Side-chain substitutions in a nanobody against an anti-sigma factor antagonist

The target is an anti-sigma factor antagonist from Phycisphaerales: MSNAPTITALPDGVLIAIAGDIDYSCTTALRGSIREELDKKPQRMIIDLQNVPYMDSSGVAVLVEALQAQTKGKRKLAVCCLQDKVKGIFEIARLDMVFKIFNSVDEAKEA

The starting binder is a nanobody, numbered sequentially along its chain: EVQLVESGGGVVQPGGSLRLSCVASRIDFSGSLMAWYRQTPGNQRDWLATIVPDGVTAMADSVKGRFTVSRDNAKNTVYLQMNSLRPEDTALYYCRDSENGYWGQGTLVTVSS

Predicted structure:
């Protein structure tokens, strides 16, 4: 079960660090927290998944919604630090074709 | 045994529309991550779209704006609405249960010149 995400301000946006599994039991709350940040229309949003060992399709939906919102406003979204199981669902869903994915928060900041 | 059955393919003129269906059986469809792919002879299957259980979609740039994906979980069915079809859209179209790796047999779409 995922805890509330950690929100960190960046000079030009926001860093959202998620910890724990992202699954059906927590995605409603996570979606709400991310939506609050999306409503601020940050120039960029970086989602740090380094502490997320597992994600199901409901978690994928939350991330795709964030991408759609940022893209609609011509704003940036990046994800970073995918663990092996999460990387797997990204690959089978072909999210690698639509997300900017980085190995570290620092790399995501420099994009 | 899981079965994915595509239908709705056919011959259409450039600029036309088709709606493809994929009916799934023997899977937990309401929780499933479904996808559409297409394949031309001699090429790999190209990803077109992914749709998650609550209906959120990711679309390949090559078809964004022309194709849309939807699902009806009560009917275990995923749809591909194809508009503004072009000759290069001619292909065998596949439905996939992405998490479990199952493929349908495909439905042929021909956009005639």
């Amino acid at each position: 079960m995922s805890n509330a995400p950690t929100i960190t301000a960046l000079p030009d946006g926001v860093l959202i660090a998620i910890a724990g599994d992202i699954d059906y039991s927590c995605t409603t709350a996570l979606r709400g927290s991310i939506r609050e940040e999306l409503d601020k229309k940050p120039q960029r949003m970086i989602i740090d998944l380094q502490n997320v060992p597992y994600m199901d399709s409901s978690g994928v939906a939350v991330l795709v919604e964030a991408l759609q919102a940022q893209t609609k406003g011509k704003r940036k979204l990046a994800v970073c630090c995918l663990q092996d199981k999460v990387k797997g669902i990204f690959e089978i869903a072909r999210l690698d074709m639509v997300f900017k994915i980085f190995n570290s928060v620092d790399e995501a900041k420099e994009a | 045994e899981v079965q994915l059955v595509e239908s709705g393919g056919g011959v259409v003129q450039p600029g036309g529309s088709l709606r493809l269906s994929c009916v799934a059986s023997r899977i937990d469809f309401s929780g499933s991550l479904m996808a559409w792919y297409r394949q031309t002879p001699g090429n790999q299957r190209d990803w077109l779209a992914t749709i998650v259980p609550d209906g959120v979609t990711a679309m390949a740039d090559s078809v964004k704006g022309r194709f849309t994906v939807s699902r009806d979980n009560a009917k275990n069915t995923v749809y591909l609405q194809m508009n503004s079809l072009r000759p290069e859209d001619t292909a065998l179209y596949y439905c996939r249960d992405s998490e479990n790796g199952y493929w349908g047999q495909g439905t042929l779409v021909t956009v005639s010149s």

All structures and binding changes here are computed, not measured, and reflect how a prediction rates each variant's interface.

Step 1. The first substitution is Asp54→Arg in the binder's CDR2, where the aspartate forms a salt bridge with target Arg31 but lies near the like charge of target Glu65. The variant comes out ahead in the prediction and becomes the running best. Arginine reverses the arrangement, pairing with Glu65 while resting against Arg31, and binder Leu33, Val52 and Val56 gain contacts as a backbone hydrogen bond to target Gln68 is lost. Since either residue meets one opposite and one like charge, the benefit may lie in arginine's longer reach.

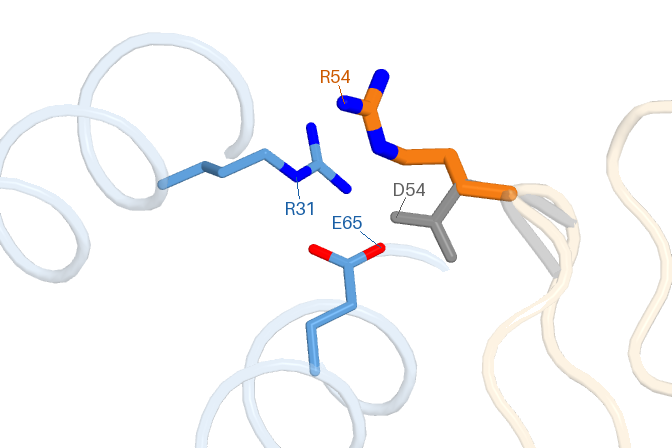
Asp54→Arg near target Arg31 and Glu65, with the old binder laid onto the new pose, the old side chain gray, the new one orange and target residues blue. These views use one predicted model apiece and draw its polar contacts as dashes; some don't hold up in repeat predictions, and the text doesn't count them.

Step 2. Gly31→Thr in CDR1 is combined with Arg54→Val. Binder Gly31 only grazes target Ser57, while Arg54 holds the salt bridge to target Glu65. The pair ranks far lower than the running best and is dropped. No reliable pose emerges. Valine cannot keep the salt bridge, and threonine may restrict a loop that glycine leaves flexible, but the two effects cannot be separated.

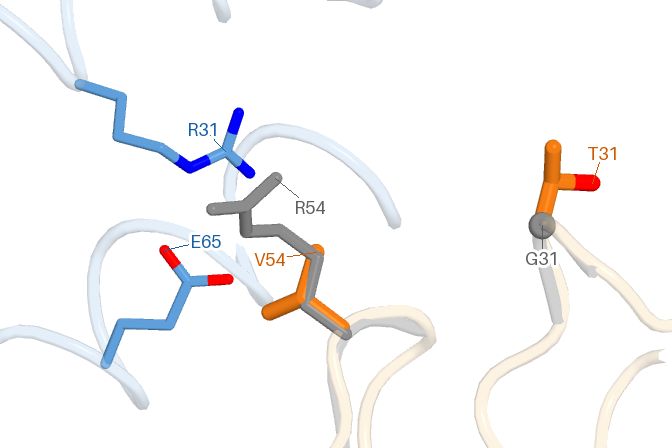
Arg54→Val and Gly31→Thr, with the variant laid onto the earlier pose and target Arg31 and Glu65 drawn.

Step 3. Leu33→Gln in CDR1 comes with Thr50→Gly in CDR2. The leucine lies against target Ser57 and Val60, and the threonine hydrogen-bonds to the backbone of target Ala93. Together they are predicted to weaken binding greatly, and neither is kept. The complex cannot be modelled with confidence. One change makes a hydrophobic contact residue polar and the other removes a side chain able to hydrogen-bond, so either could be responsible.

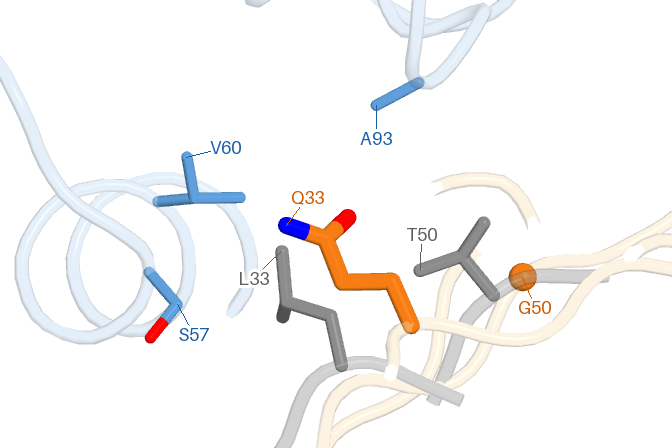
Leu33→Gln and Thr50→Gly, with target Ser57, Val60 and Ala93.

Step 4. Arg54→Tyr puts an aromatic ring in place of the arginine that touches target Arg31 and pairs with target Glu65. This variant comes out behind in the prediction, so arginine stays. Its placement on the target is uncertain. Tyrosine is large but rigid and uncharged, which suggests that size alone does not replace a flexible chain with a charged tip.

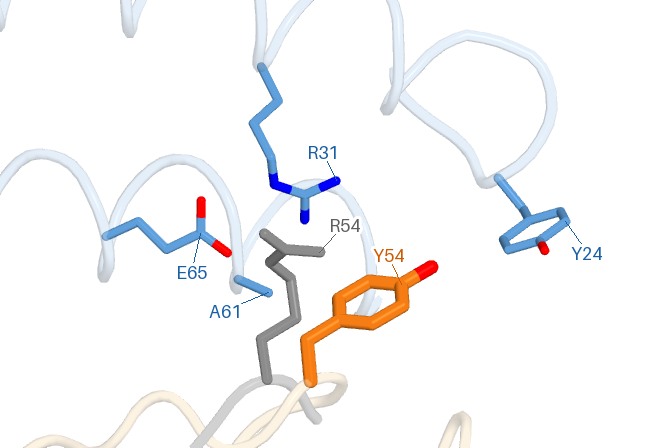
Arg54→Tyr among target Tyr24, Arg31, Ala61 and Glu65.

Step 5. Val52→Ala trims a CDR2 side chain that sits against Ala61 and Val64 on a target helix. The substitution is predicted to diminish binding and is set aside. There is no dependable pose to inspect, but alanine is probably too short to cover this nonpolar patch as valine does.

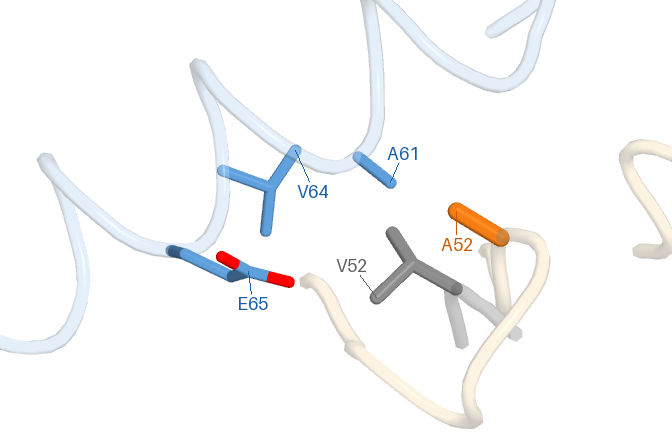
Val52→Ala beside target Ala61, Val64 and Glu65.

Step 6. Thr57→Ala shortens a CDR2 residue that only brushes target Val64 and Gln68. The change is predicted to be advantageous and joins Arg54 in the running best. The alanine makes no consistent contact with the target in this model, so the contacts do not explain the gain. A smaller side chain might let the loop settle more easily.

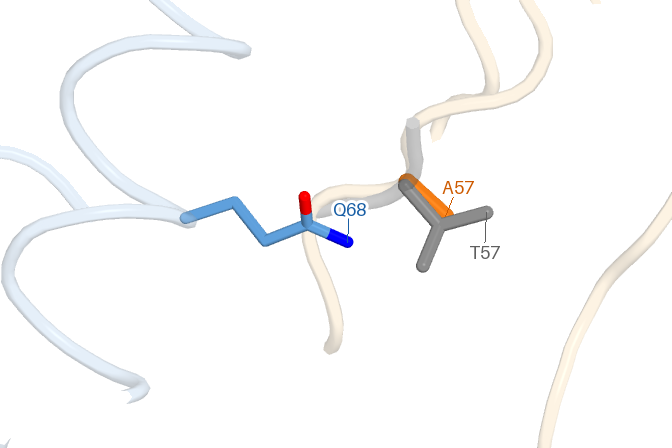
Thr57→Ala in the binder, with target Gln68.

Step 7. Arg54→Glu is paired with Glu99→Thr in CDR3. The arginine still lies against target Arg31 and bridges to target Glu65, while binder Glu99 has only glancing contact with target Ser57, Ile89 and Ile92. The pair is predicted to boost binding greatly, and both substitutions enter the running best. Glu54 takes new partners, touching target Ser57 and Ser58 and hydrogen-bonding to the former and to the backbone of the latter. Thr99 just reaches target Ile92. Binder Leu33 trades target Ser57 and Val60 for Ile92 and Ala93, binder Thr50 settles against Ala93, and binder Val52 loses target Val64. The gain may come from the new hydrogen bonds, from removing a charge beside two isoleucines, or from both.

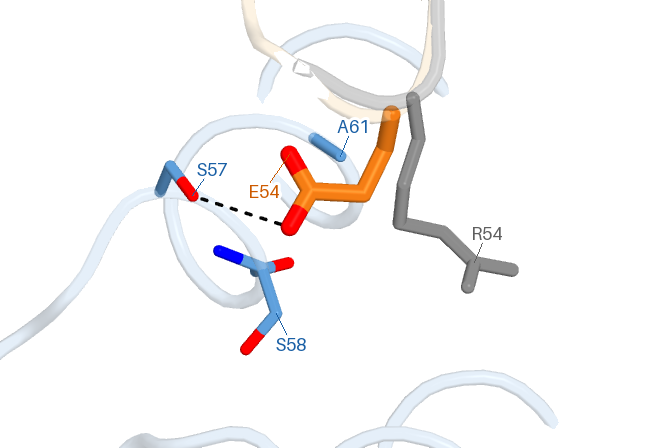
Arg54→Glu with target Ser57, Ser58 and Ala61, the old binder laid onto the new pose.

Step 8. Pro53→Tyr replaces the CDR2 proline that rests on target Ser57. The variant ranks much lower, and proline is retained. Tyrosine contacts target Ser58 and Ala61, but the pose shifts: binder Leu33 leaves target Ile92 and Ala93, and binder Thr50 loses its packing against Ala93. The ring probably fits only by displacing the binder, and the loop may also miss proline's rigidity.

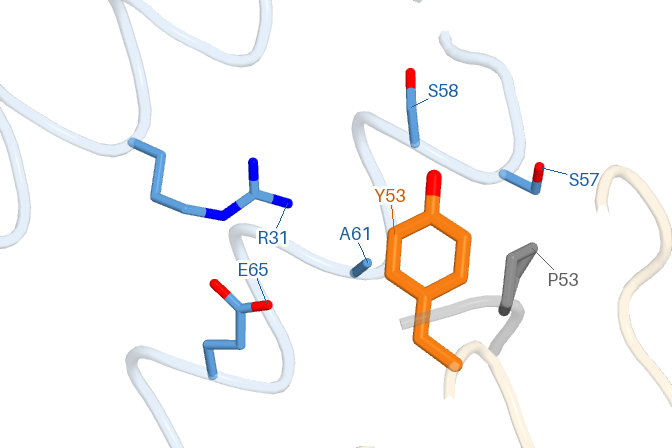
Pro53→Tyr with target Arg31, Ser57, Ser58, Ala61 and Glu65, the old binder laid onto the new pose.

Step 9. Glu54→Asp takes one methylene group from the side chain that hydrogen-bonds to target Ser57 and the Ser58 backbone. This is predicted to be very damaging, so the running best keeps glutamate. The variant has no well-defined pose. Because the charge is unchanged, reach is the likely issue, with aspartate falling short of the serines. This single substitution shows that the residue at position 54 matters to the prediction in its own right.

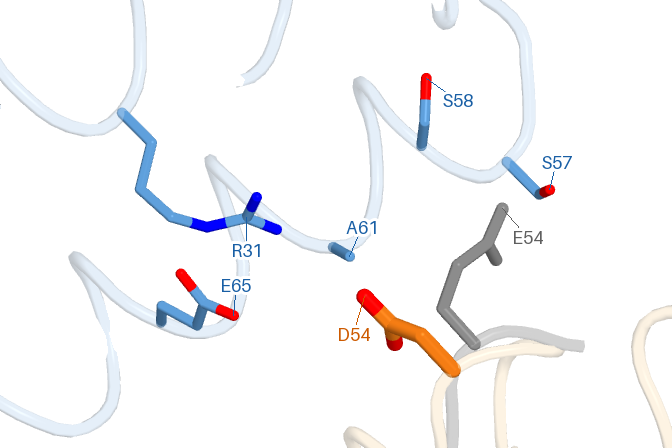
Glu54→Asp among target Arg31, Ser57, Ser58, Ala61 and Glu65.

Step 10. Thr99→Trp enlarges a CDR3 residue that lightly touches target Ile92. The design falls far behind in the prediction and is discarded. Tryptophan does pack against target Ile89, but binder Leu33 loses Ile92 and binder Glu54 loses its hydrogen bond to the target Ser58 backbone. The new hydrophobic contact appears to come at the expense of more valuable ones.

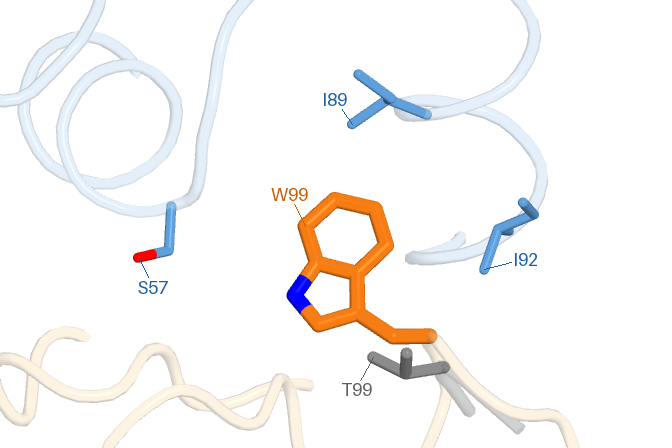
Thr99→Trp near target Ser57, Ile89 and Ile92.

Step 11. Glu54→Asn is tried together with Ser98→Tyr in CDR3. The glutamate engages target Ser57 and Ser58, whereas binder Ser98 only skims target Ile92. Binding is predicted to weaken sharply, and neither change is carried forward. The prediction does not settle on a pose. Asparagine is shorter than glutamate and neutral, and tyrosine may crowd the edge of the interface, but the loss cannot be assigned to either alone.

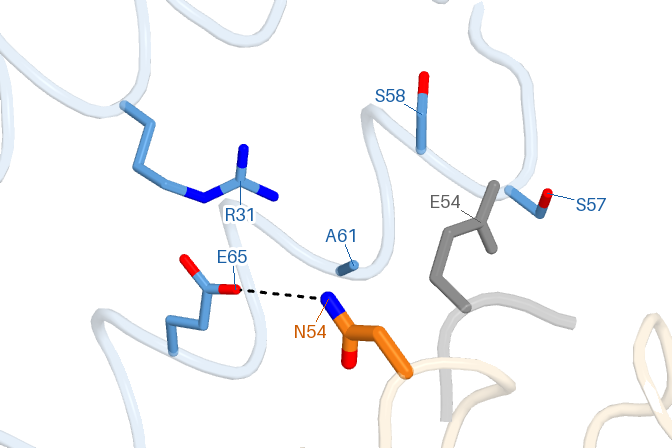
Glu54→Asn with target Arg31, Ser57, Ser58, Ala61 and Glu65.

Step 12. Val52→Ile adds one carbon to a side chain that now lies against target Val60. It ranks far lower than the running best, which keeps valine. Isoleucine touches both Val60 and Ala61 of the target, yet binder Glu54 loses its hold on target Ser58 and binder Leu33 loses target Ile92. Read alongside step 5, this suggests a narrow size preference, with alanine underfilling the space and isoleucine pushing neighbouring contacts apart.

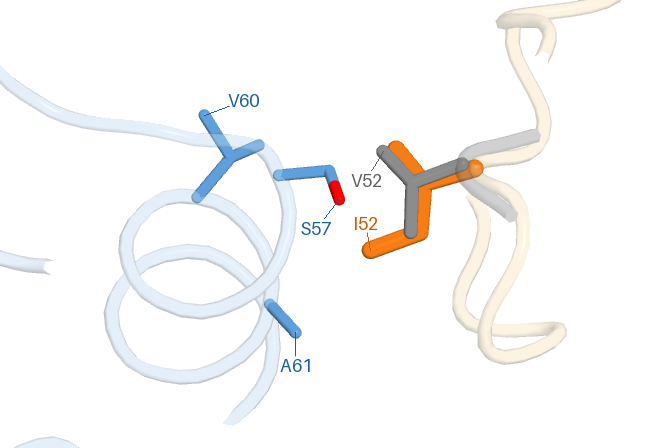
Val52→Ile beside target Ser57, Val60 and Ala61.

Step 13. Leu33→Ala cuts back the CDR1 side chain that covers target Ile92 and Ala93. The substitution is predicted to diminish binding severely and is not kept. No trustworthy pose results. The simplest inference is that the interface depends on leucine's hydrophobic bulk, which a lone methyl group cannot supply.

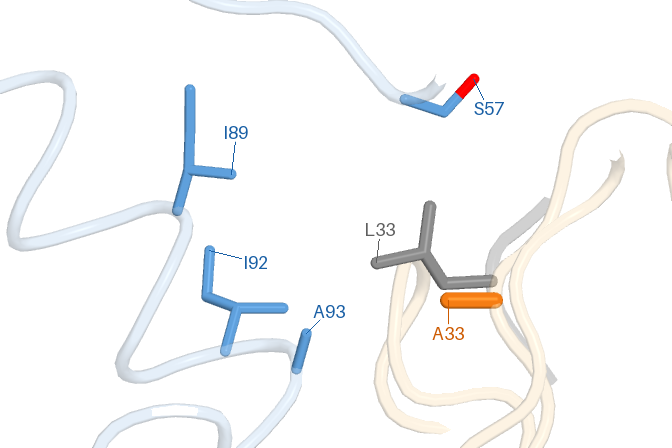
Leu33→Ala with target Ser57, Ile89, Ile92 and Ala93.

Step 14. Val56→Ser places a small polar group in CDR2 where valine lies across target Ala61, Val64 and Glu65. The variant comes out far behind in the prediction, leaving the running best unchanged. Serine keeps the Glu65 contact and hydrogen-bonds to target Gln68, and the backbone of binder Gly31 gains a bond to target Ser57. Meanwhile binder Leu33 returns from target Ile92 and Ala93 to Ser57 and Val60, and binder Thr50 no longer packs against Ala93. The added hydrogen bonds apparently fail to repay the lost nonpolar packing.

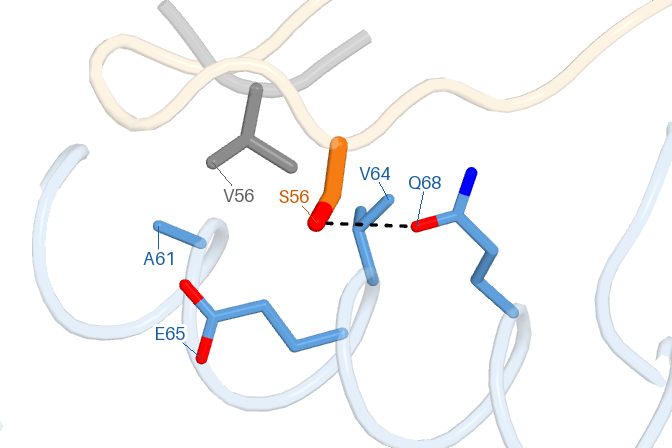
Val56→Ser with target Ala61, Val64, Glu65 and Gln68.

Step 15. Thr50→Trp and Ala57→Val enlarge two CDR2 residues at once. Thr50 touches target Ala93 and hydrogen-bonds to its backbone, and in the running best the backbone of Ala57 now bonds to target Gln68. The combination is predicted to be highly damaging and is dropped. Its binding geometry is unresolved. Tryptophan lacks the hydroxyl and may not fit, while valine restores the branching removed in step 6, so both are plausible causes.

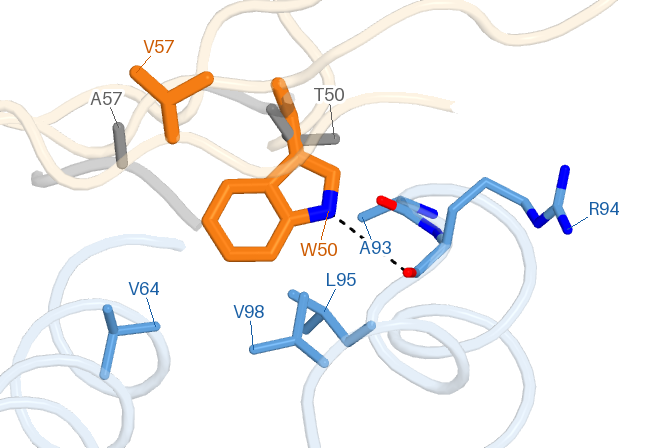
Thr50→Trp and Ala57→Val, with target Val64, Ala93, Arg94, Leu95 and Val98.

Step 16. Ala58→Lys introduces a long, charged side chain at a CDR2 position in faint contact with target Val64, Leu95 and Val98. The result ranks much lower, and alanine stays. Although the variant cannot be placed reliably, those target neighbours are all hydrophobic, so lysine would probably find little room and no partner for its charge.

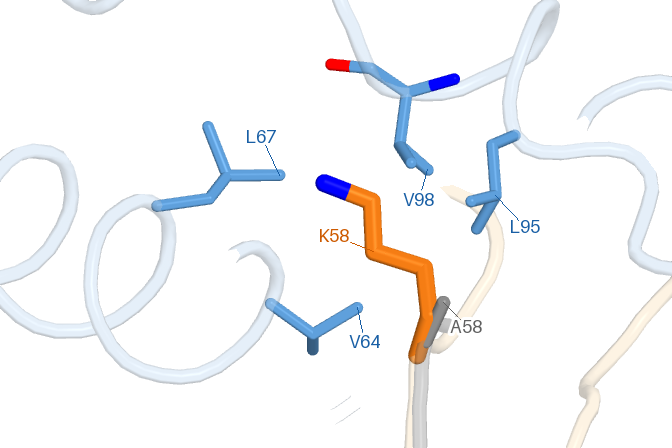
Ala58→Lys with target Val64, Leu67, Leu95 and Val98, the variant laid onto the earlier pose.

Step 17. Ser98→Phe changes the CDR3 serine that sits at the fringe of target Ile92. It is predicted to weaken binding greatly and is not adopted. With no convincing pose, the contacts offer no explanation. A ring here may clash with the target or distort CDR3, which would also fit the tyrosine variant in step 11.

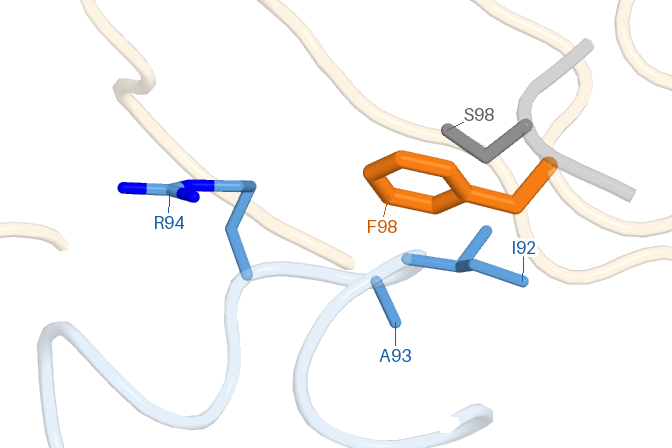
Ser98→Phe near target Ile92, Ala93 and Arg94.

The best design overall is the one from step 7. It carries Asp54→Glu, Thr57→Ala and Glu99→Thr, ranks far higher than the start, and has a confidently predicted interface.

Its sequence is: EVQLVESGGGVVQPGGSLRLSCVASRIDFSGSLMAWYRQTPGNQRDWLATIVPEGVAAMADSVKGRFTVSRDNAKNTVYLQMNSLRPEDTALYYCRDSTNGYWGQGTLVTVSS

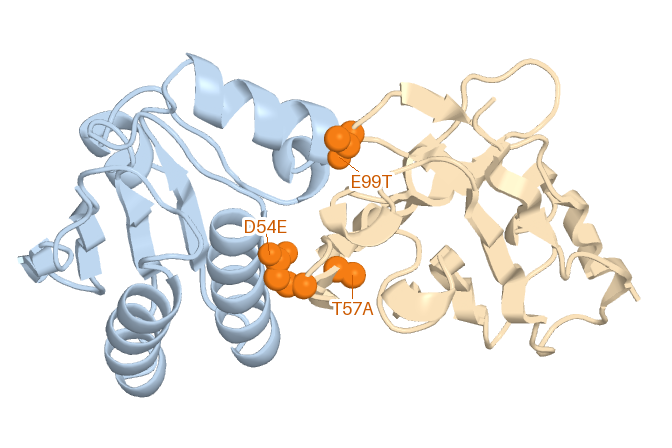
The whole final complex, with the target pale blue, the binder pale orange and the side chains that differ from the start as orange spheres.

The predictions favor a binder that meets this largely helical site with closely fitted nonpolar side chains, mostly from CDR2. Binder Val52 sits on target Val60, Pro53 on target Ser57, and Val56 across target Ala61, Val64 and Glu65, while Leu33 from CDR1 covers target Ile92 and Ala93. At position 52, valine is preferred over both a smaller and a larger residue. The binder's framework Trp47 lies against target Arg94, Met97 and Val98, although no substitution tests its importance.

Among the polar contacts, the predictions favor glutamate at binder position 54, apparently because it is long enough to hydrogen-bond with target Ser57 and the Ser58 backbone. Binder Thr50 bonds to the backbone of target Ala93 and seems worth keeping, though it is replaced only in paired substitutions. Alanine is preferred to threonine at binder position 57, where the bond to target Gln68 comes from the backbone.

At the margins, the favored binder residues are small and uncharged: Ala58, Ser98 and Thr99. The predictions argue against aromatic rings at binder positions 53, 98 and 99, lysine at 58, and any shortening of Leu33, Glu54 or Val56 of the kind tried here. A new contact is a poor trade in these models when it pulls Leu33 off target Ile92 or loosens Glu54 from the target's serines.